Scientist: A tryptophan in a loop stands out at this otherwise largely helical site. The target is the Nucleolar 27S pre-rRNA processing Urb2/Npa2 C-terminal domain-containing protein from Orbilia oligospora, possibly just one domain of it.

Target sequence: MASTDQIFIPTCGIMASILSGQRFRIKNRHGLVTATLEALMNLLFIPRVTGRKKSDTEIHPPWLANAKSWTVTKEAAVSYCRLLTMLCDPSTSSVRMNRKSDNLSSATVAARKAVEPHVPGILKRYINLNLSHHLTSDVRAALTPGLYAMFDVMQESTLRSLNMSLDNPGRVVFKALYEDWNKFGKWAD

Starting 67-residue minibinder: MKLDKFEKAFFKKENHFIRLVFRPVMNLLDDLPDDDEEFRPFLSKKRRYLESLASRFFRSLSREFRR

Predicted complex (target, then binder):
């Protein structure tokens, strides 16, 4: 039986292996890495059966819309969420291969600073997909730690610029996410 | 049958969905530097694994499309 989990979860695993063990090799490729994460994010959202927007057909072939095999699970969302946290909150082991004599805490700070300029694009895609597609409550809940990691890595000026770049419906979604993060995310692990 | 022939032609060459899923990751794998003796085998293995995944998923979709 075909399931998106059979392909999506192992694909996330490939990305995870790069972020955890090969991070040095992507230091000049953050734009491509984040674009890849945006493409994978698209697949977590379900096309609406009625009142479809054109973006639904861009994500899924029209003939697949009749198949009930396109099922997004909590496990797929958890696998994707780990990619966001690995990107935005890198472990000391993932950055340590570059330098043995240097301060490991400064290496993680540098890694987060290198990632920060690319994170707004990922969050903006999440916001826009929420406006045009459906996300089940289980998947939405599973993604929350990754959303928090993205908010954690962005400076306040970056968050302000992101908000200003959104249209009015996007700003409503952003405000809800920001308030949730500010209330719960800063203390959640 | 005609449906089987249609399914084979569609999935054989223009698997639009699989390209949307795998193309960004394949592009990333292709763009990463492959001149390192340790990294090149890593990339080759991951690329081959993705191709295997695509084949398995494609076969499963073809079966479901038939039903």
């Amino acid at each position: 039986m075909a399931s998106t989990d059979q392909i999506f979860i192992p694909t996330c695993g490939i990305m995870a292996s790069i972020l955890s063990g090969q991070r040095f090799r992507i230091k000049n490729r953050h734009g491509l890495v984040t674009a890849t994460l945006e493409a994978l994010m698209n697949l977590l959202f379900i096309p609406r059966v009625t009142g479809r927007k054109k973006s639904d057909t861009e994500i899924h072939p029209p003939w697949l819309a009749n198949a009930k095999s396109w099922t997004v699970t909590k496990e797929a969302a958890v696998s994707y969420c780990r990619l966001l946290t690995m990107l935005c909150d890198p472990s000391t082991s993932s950055v340590r291969m570059n330098r043995k004599s240097d301060n490991l805490s400064s290496a993680t700070v540098a890694a987060r600073k290198a990632v920060e300029p690319h994170v707004p694009g990922i969050l903006k895609r999440y916001i826009n997909l929420n406006l045009s597609h459906h996300l089940t409550s289980d998947v939405r809940a599973a993604l929350t730690p990754g959303l928090y990691a993205m908010f954690d890595v962005m400076q306040e000026s970056t968050l302000r610029s992101l908000n200003m770049s959104l249209d009015n419906p996007g700003r409503v979604v952003f405000k809800a996410l920001y308030e949730d993060w500010n209330k719960f995310g800063k203390w959640a692990d | 049958m005609k449906l089987d022939k249609f399914e084979k032609a569609f999935f054989k060459k223009e698997n639009h969905f699989i390209r949307l899923v795998f193309r960004p990751v394949m592009n990333l794998l292709d763009d990463l530097p492959d001149d390192d003796e340790e990294f090149r085998p890593f990339l080759s293995k991951k690329r081959r694994y993705l191709e295997s995944l695509a084949s398995r998923f494609f076969r499963s979709l073809s079966r479901e499309f038939r039903r």

Colleague: That is the target's Trp70, which the binder's Phe17 touches. Two binder helices lie along the site. All structures and binding effects here are computed, and none is measured.

Scientist: What happens with P24R and F39H in the binder?

Colleague: Pro24 rests on the target's Ala39, and Phe39 on its Gln22 and Arg25. Predicted affinity decreases sharply. No reliable pose emerges, so the cause is uncertain: arginine may be too bulky, or histidine too polar.

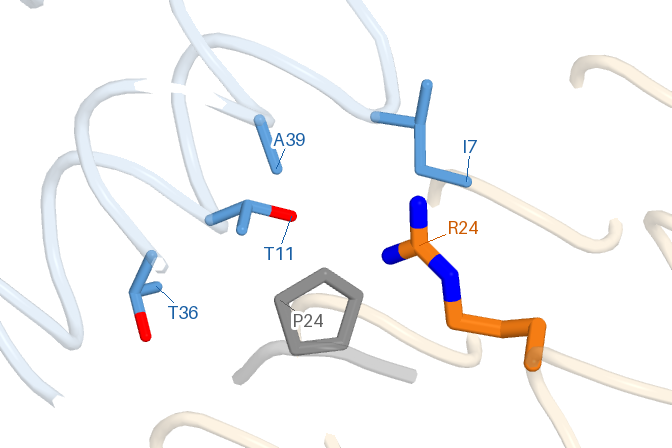
P24R, overlaid on the earlier pose near Ile7, Thr11, Thr36 and Ala39, with the old side chain gray, the new one orange and target residues blue. The close-ups each come from a single predicted structure, whose polar contacts are dashed; the text follows the consensus of the predictions, so the two can differ.

Scientist: And V21T with L53K?

Colleague: Val21 touches the target's Leu43, and Leu53 its Pro10. This candidate ranks lower than the start. Both contacts persist and a few appear elsewhere, but placing polar groups against nonpolar partners probably costs more than those return.

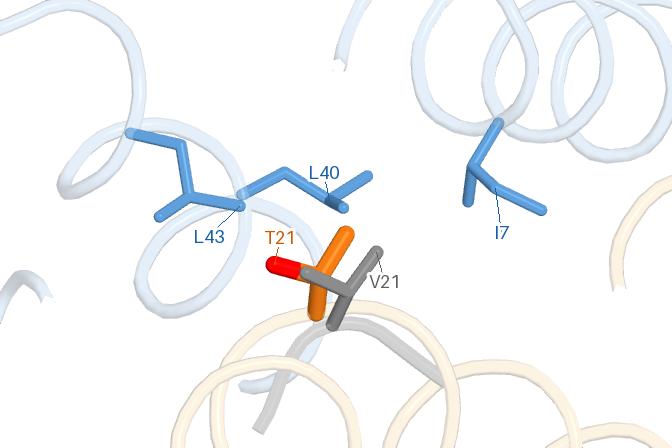
V21T near the target's Ile7, Leu40 and Leu43.

Scientist: What about V21L with F57Y?

Colleague: Val21 again starts on the target's Leu43, while Phe57 touches its Ile7. The pair is expected to help, giving the best design so far. Leu21 reaches target Ile7 and Phe8 as well as Leu43, and Tyr57 adds Ser3. The longer leucine may fill the hydrophobic patch better, though either edit could be responsible.

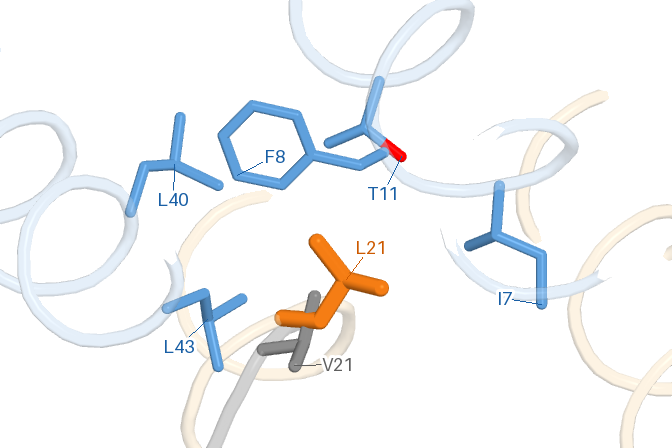
V21L among the target's Ile7, Phe8, Thr11, Leu40 and Leu43.

Scientist: From there, how does F39L fare alone?

Colleague: Phe39 lies against the target's Gln22 and Arg25. The candidate is expected to be a much weaker binder, and its placement becomes uncertain. Since neither leucine nor the earlier histidine works, I infer that these long polar side chains suit a broad, nonpolar ring.

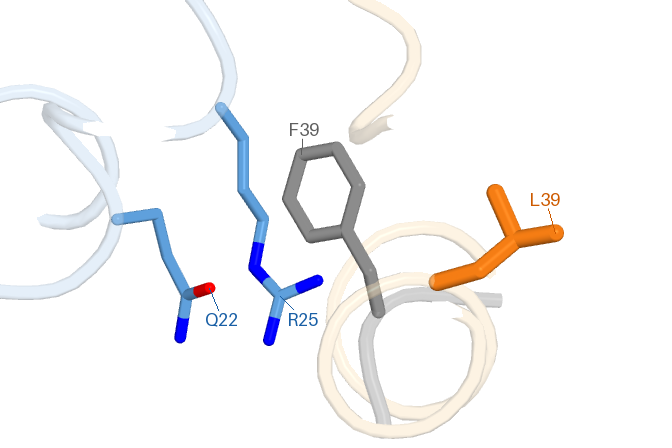
F39L, overlaid on the earlier pose beside the target's Gln22 and Arg25.

Scientist: And L28Y?

Colleague: Leu28 sits among the target's Met15, Leu32 and Val33. The edit is computed to be strongly unfavorable. Tyr28 keeps those partners and adds Ile18, but binder Val25 loses target Leu40. The hydroxyl may be poorly accommodated in such an oily pocket.

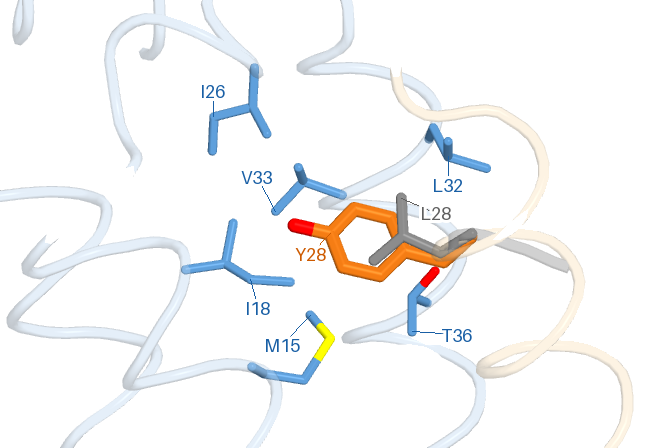
L28Y among the target's Met15, Ile18, Ile26, Leu32, Val33 and Thr36.

Scientist: What do F17L and D31S do?

Colleague: Phe17 now touches the target's Pro61 and Trp70, and Asp31 its Leu32. Predicted affinity increases, so both edits carry forward. Leu17 moves onto target Trp63, and Ser31 makes a backbone hydrogen bond to Arg29. Removing a charge beside a leucine might help, but the two effects cannot be separated.

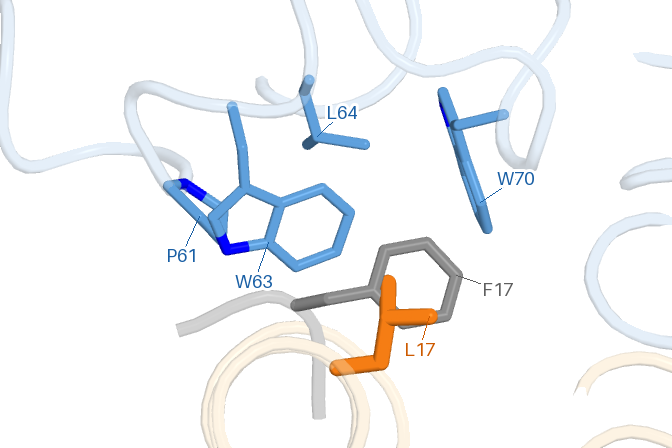
F17L near the target's Pro61, Trp63, Leu64 and Trp70.

Scientist: How about L20K with L50Y?

Colleague: Leu20 contacts the target's Pro61, and Leu50 its Ile14. This candidate ranks far lower than the best design so far. Lys20 finds no lasting partner. Tyr50 keeps Ile14 and hydrogen bonds to target Thr11, but the binder shifts, and its Leu21, Val25 and Phe42 each lose a contact. The larger ring may be wedging the surfaces apart.

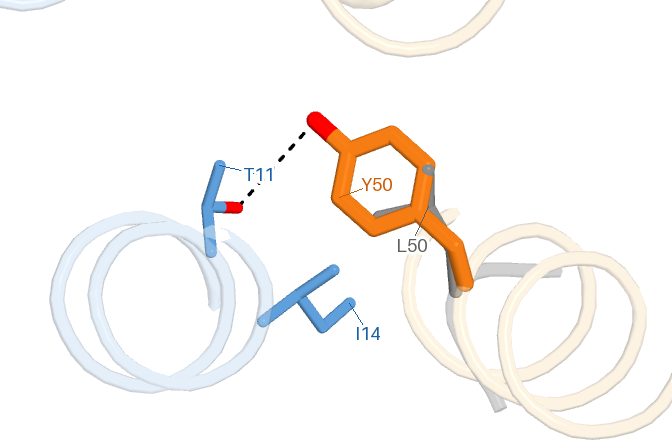
L50Y beside the target's Thr11 and Ile14.

Scientist: And P24A by itself?

Colleague: Pro24, within the first helix, rests on the target's Ala39. The edit is computed to be favorable and is kept. Ala24 touches target Thr36 and forms a backbone hydrogen bond to it. The binder resettles, trading several contacts for new ones with target Pro47, Trp63 and Asn66. Alanine probably suits the helix better than proline while staying small enough to fit.

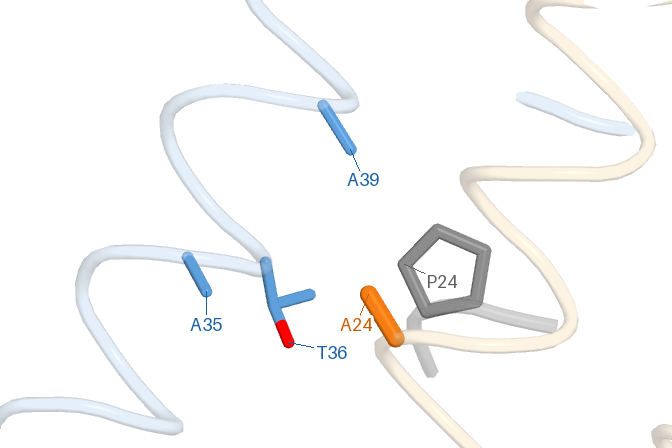
P24A near the target's Ala35, Thr36 and Ala39.

Scientist: What comes of E14N with L28F?

Colleague: Glu14 only grazes the target's Leu43 and Trp70, while Leu28 occupies the pocket of Met15, Leu32 and Val33. This is expected to be a stronger binder and becomes the best design so far. Asn14 hydrogen bonds to target Thr4 and the Trp70 backbone. Phe28 adds Ile18 and Ile26 to the pocket contacts. That suggests tyrosine's trouble is its hydroxyl, although Asn14 could account for the gain.

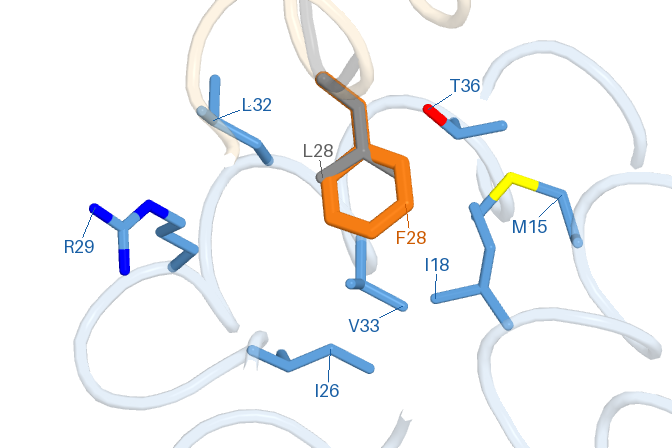
L28F among the target's Met15, Ile18, Ile26, Arg29, Leu32, Val33 and Thr36.

Scientist: What about L17K with Y49R?

Colleague: Leu17 now lies on the target's Asn42 and Leu43, and Tyr49 on its Pro10 and Ile14. Predicted affinity hardly changes, so neither edit is kept. Lys17 retains both partners and hydrogen bonds to the Asn42 backbone, while Arg49 holds only Ile14. A gain may offset a loss, or both positions may tolerate long charged side chains.

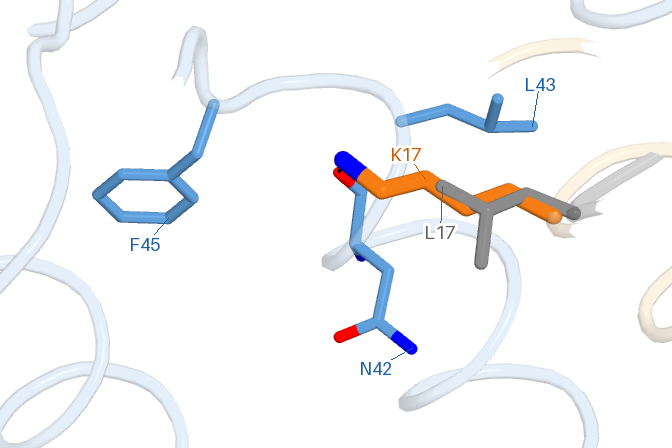
L17K beside the target's Asn42, Leu43 and Phe45.

Scientist: And E7L with L21R?

Colleague: Glu7 brushes the target's Trp63, Asn66 and Ala67, and Leu21 nestles among its Thr11, Ala39, Leu40 and Leu43. The pair is expected to hurt badly. Leu7 has no stable contact, Arg21 gives up Thr11 and Leu40 while picking up Asn42, and binder Asn14 loses its bond to target Thr4. A charge in that hydrophobic patch is the likelier cause.

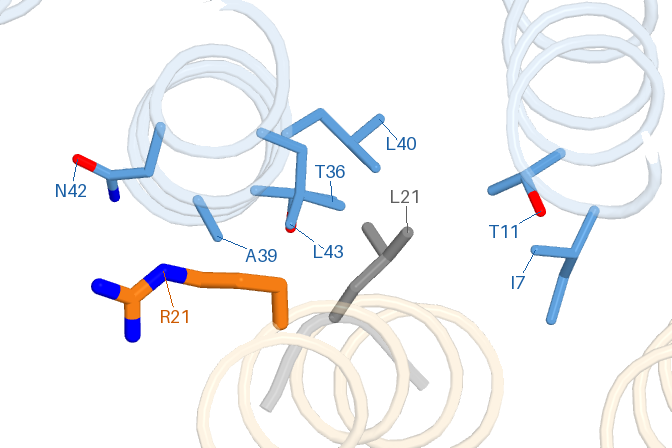
L21R among the target's Ile7, Thr11, Thr36, Ala39, Leu40, Asn42 and Leu43.

Scientist: How do E7M and L61I compare?

Colleague: Glu7 has those same faint contacts, and Leu61 just reaches the target's Ala2. The candidate ranks about level and is set aside. Met7 settles on target Asn66 and Trp70, and Ile61 on Ala2, but contacts at the rim seem to add little.

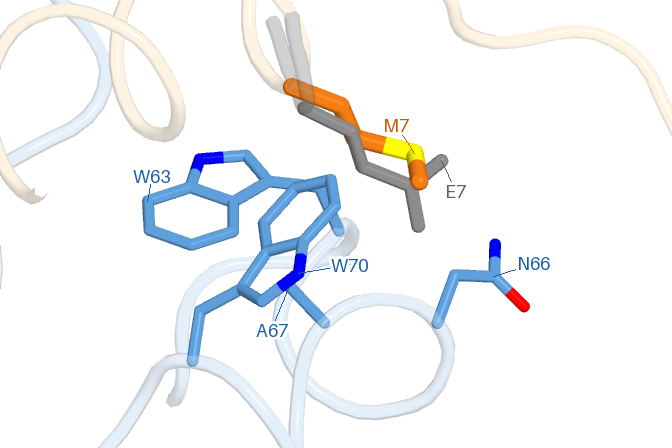
E7M near the target's Trp63, Asn66, Ala67 and Trp70.

Scientist: What if L21R comes with F42H?

Colleague: Leu21 fills its patch around the target's Leu40 and Leu43, and Phe42 covers its Ser17, Ile18 and Gln22. Predicted affinity decreases steeply, with no dependable pose. Arg21 is again suspect, so the effect of His42 remains unclear.

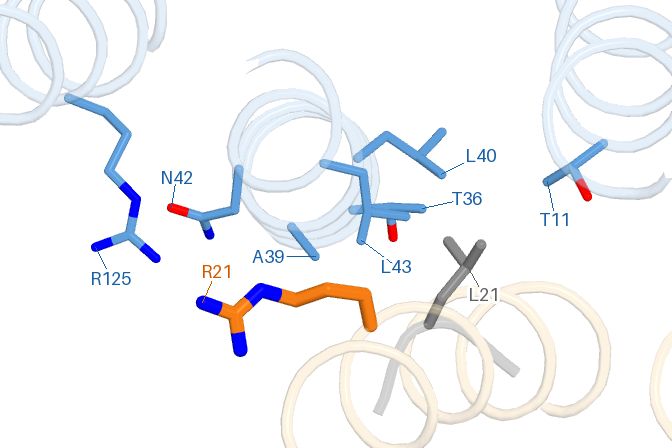
L21R with the target's Thr11, Thr36, Ala39, Leu40, Asn42, Leu43 and Arg125.

Scientist: And L50I with S60M?

Colleague: Leu50 touches the target's Ile14, and Ser60 hydrogen bonds to its Ala2 backbone. The pair is computed to be roughly neutral and is not adopted. Ile50 keeps Ile14, Met60 exchanges the hydrogen bond for packing, and binder Val25 gains target Thr11 and Thr36. These look like even trades.

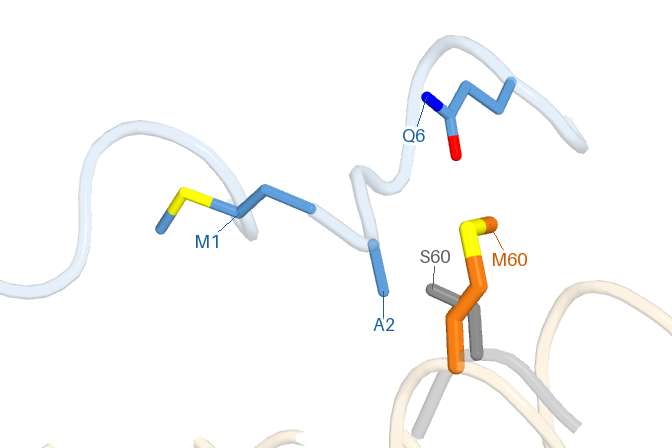
S60M beside the target's Met1, Ala2 and Gln6.

Scientist: What about A24N with F28E?

Colleague: Ala24 has its backbone bond to the target's Thr36, and Phe28 fills the pocket around Met15. This candidate is expected to be a far weaker binder. Asn24 makes only glancing contacts. Glu28 hydrogen bonds to Thr36 but loses Ile18 and Ile26, and binder Leu21 slips off target Leu43. Burying a carboxylate is probably costly, and asparagine may fit poorly too.

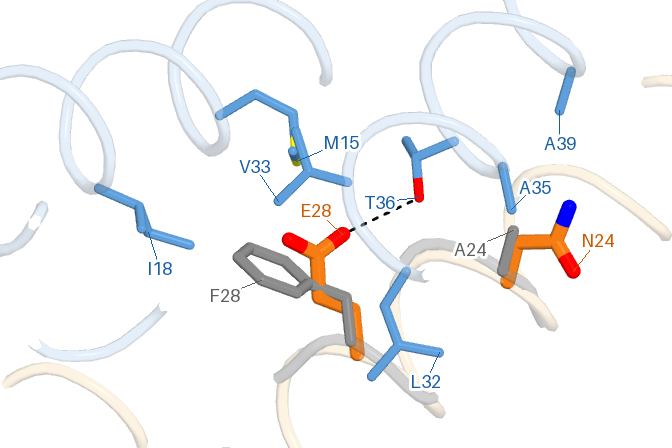
F28E and A24N near the target's Met15, Ile18, Leu32, Val33, Ala35, Thr36 and Ala39.

Scientist: Which design is best overall?

Colleague: The one carrying E14N, F17L, V21L, P24A, L28F, D31S and F57Y. It ranks far higher than the start, with a confidently predicted interface.

Its sequence: MKLDKFEKAFFKKNNHLIRLLFRAVMNFLDSLPDDDEEFRPFLSKKRRYLESLASRYFRSLSREFRR

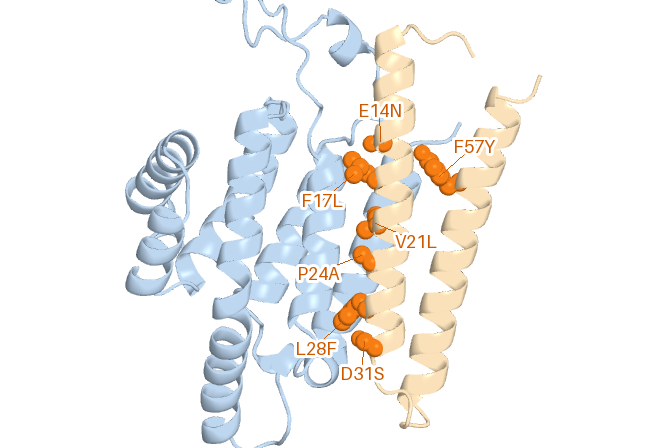
The whole final complex, with the target pale blue, the binder pale orange and side chains that differ from the start as orange spheres.

Scientist: So what does this target want from a binder?

Colleague: The predictions favor a hydrophobic core: binder Leu21 against target Leu40 and Leu43, Phe28 in the Met15 pocket, and Phe39 across Gln22 and Arg25. Small Ala24 suits the spot by target Thr36. Around these, binder Phe10 and Asn14 engage target Trp70, Asp36 forms a salt bridge with Arg25, and the second helix covers Pro10, Ile14 and Ile18. Binder positions 7, 17, 49, 60 and 61 appear more forgiving.

The predictions argue against polar or charged groups at binder positions 21 and 28, and against replacing Phe39. Larger side chains at 24 and tyrosine at 50 also look risky, though they appear only in paired edits. A new hydrogen bond seems a poor trade when it disturbs the hydrophobic packing.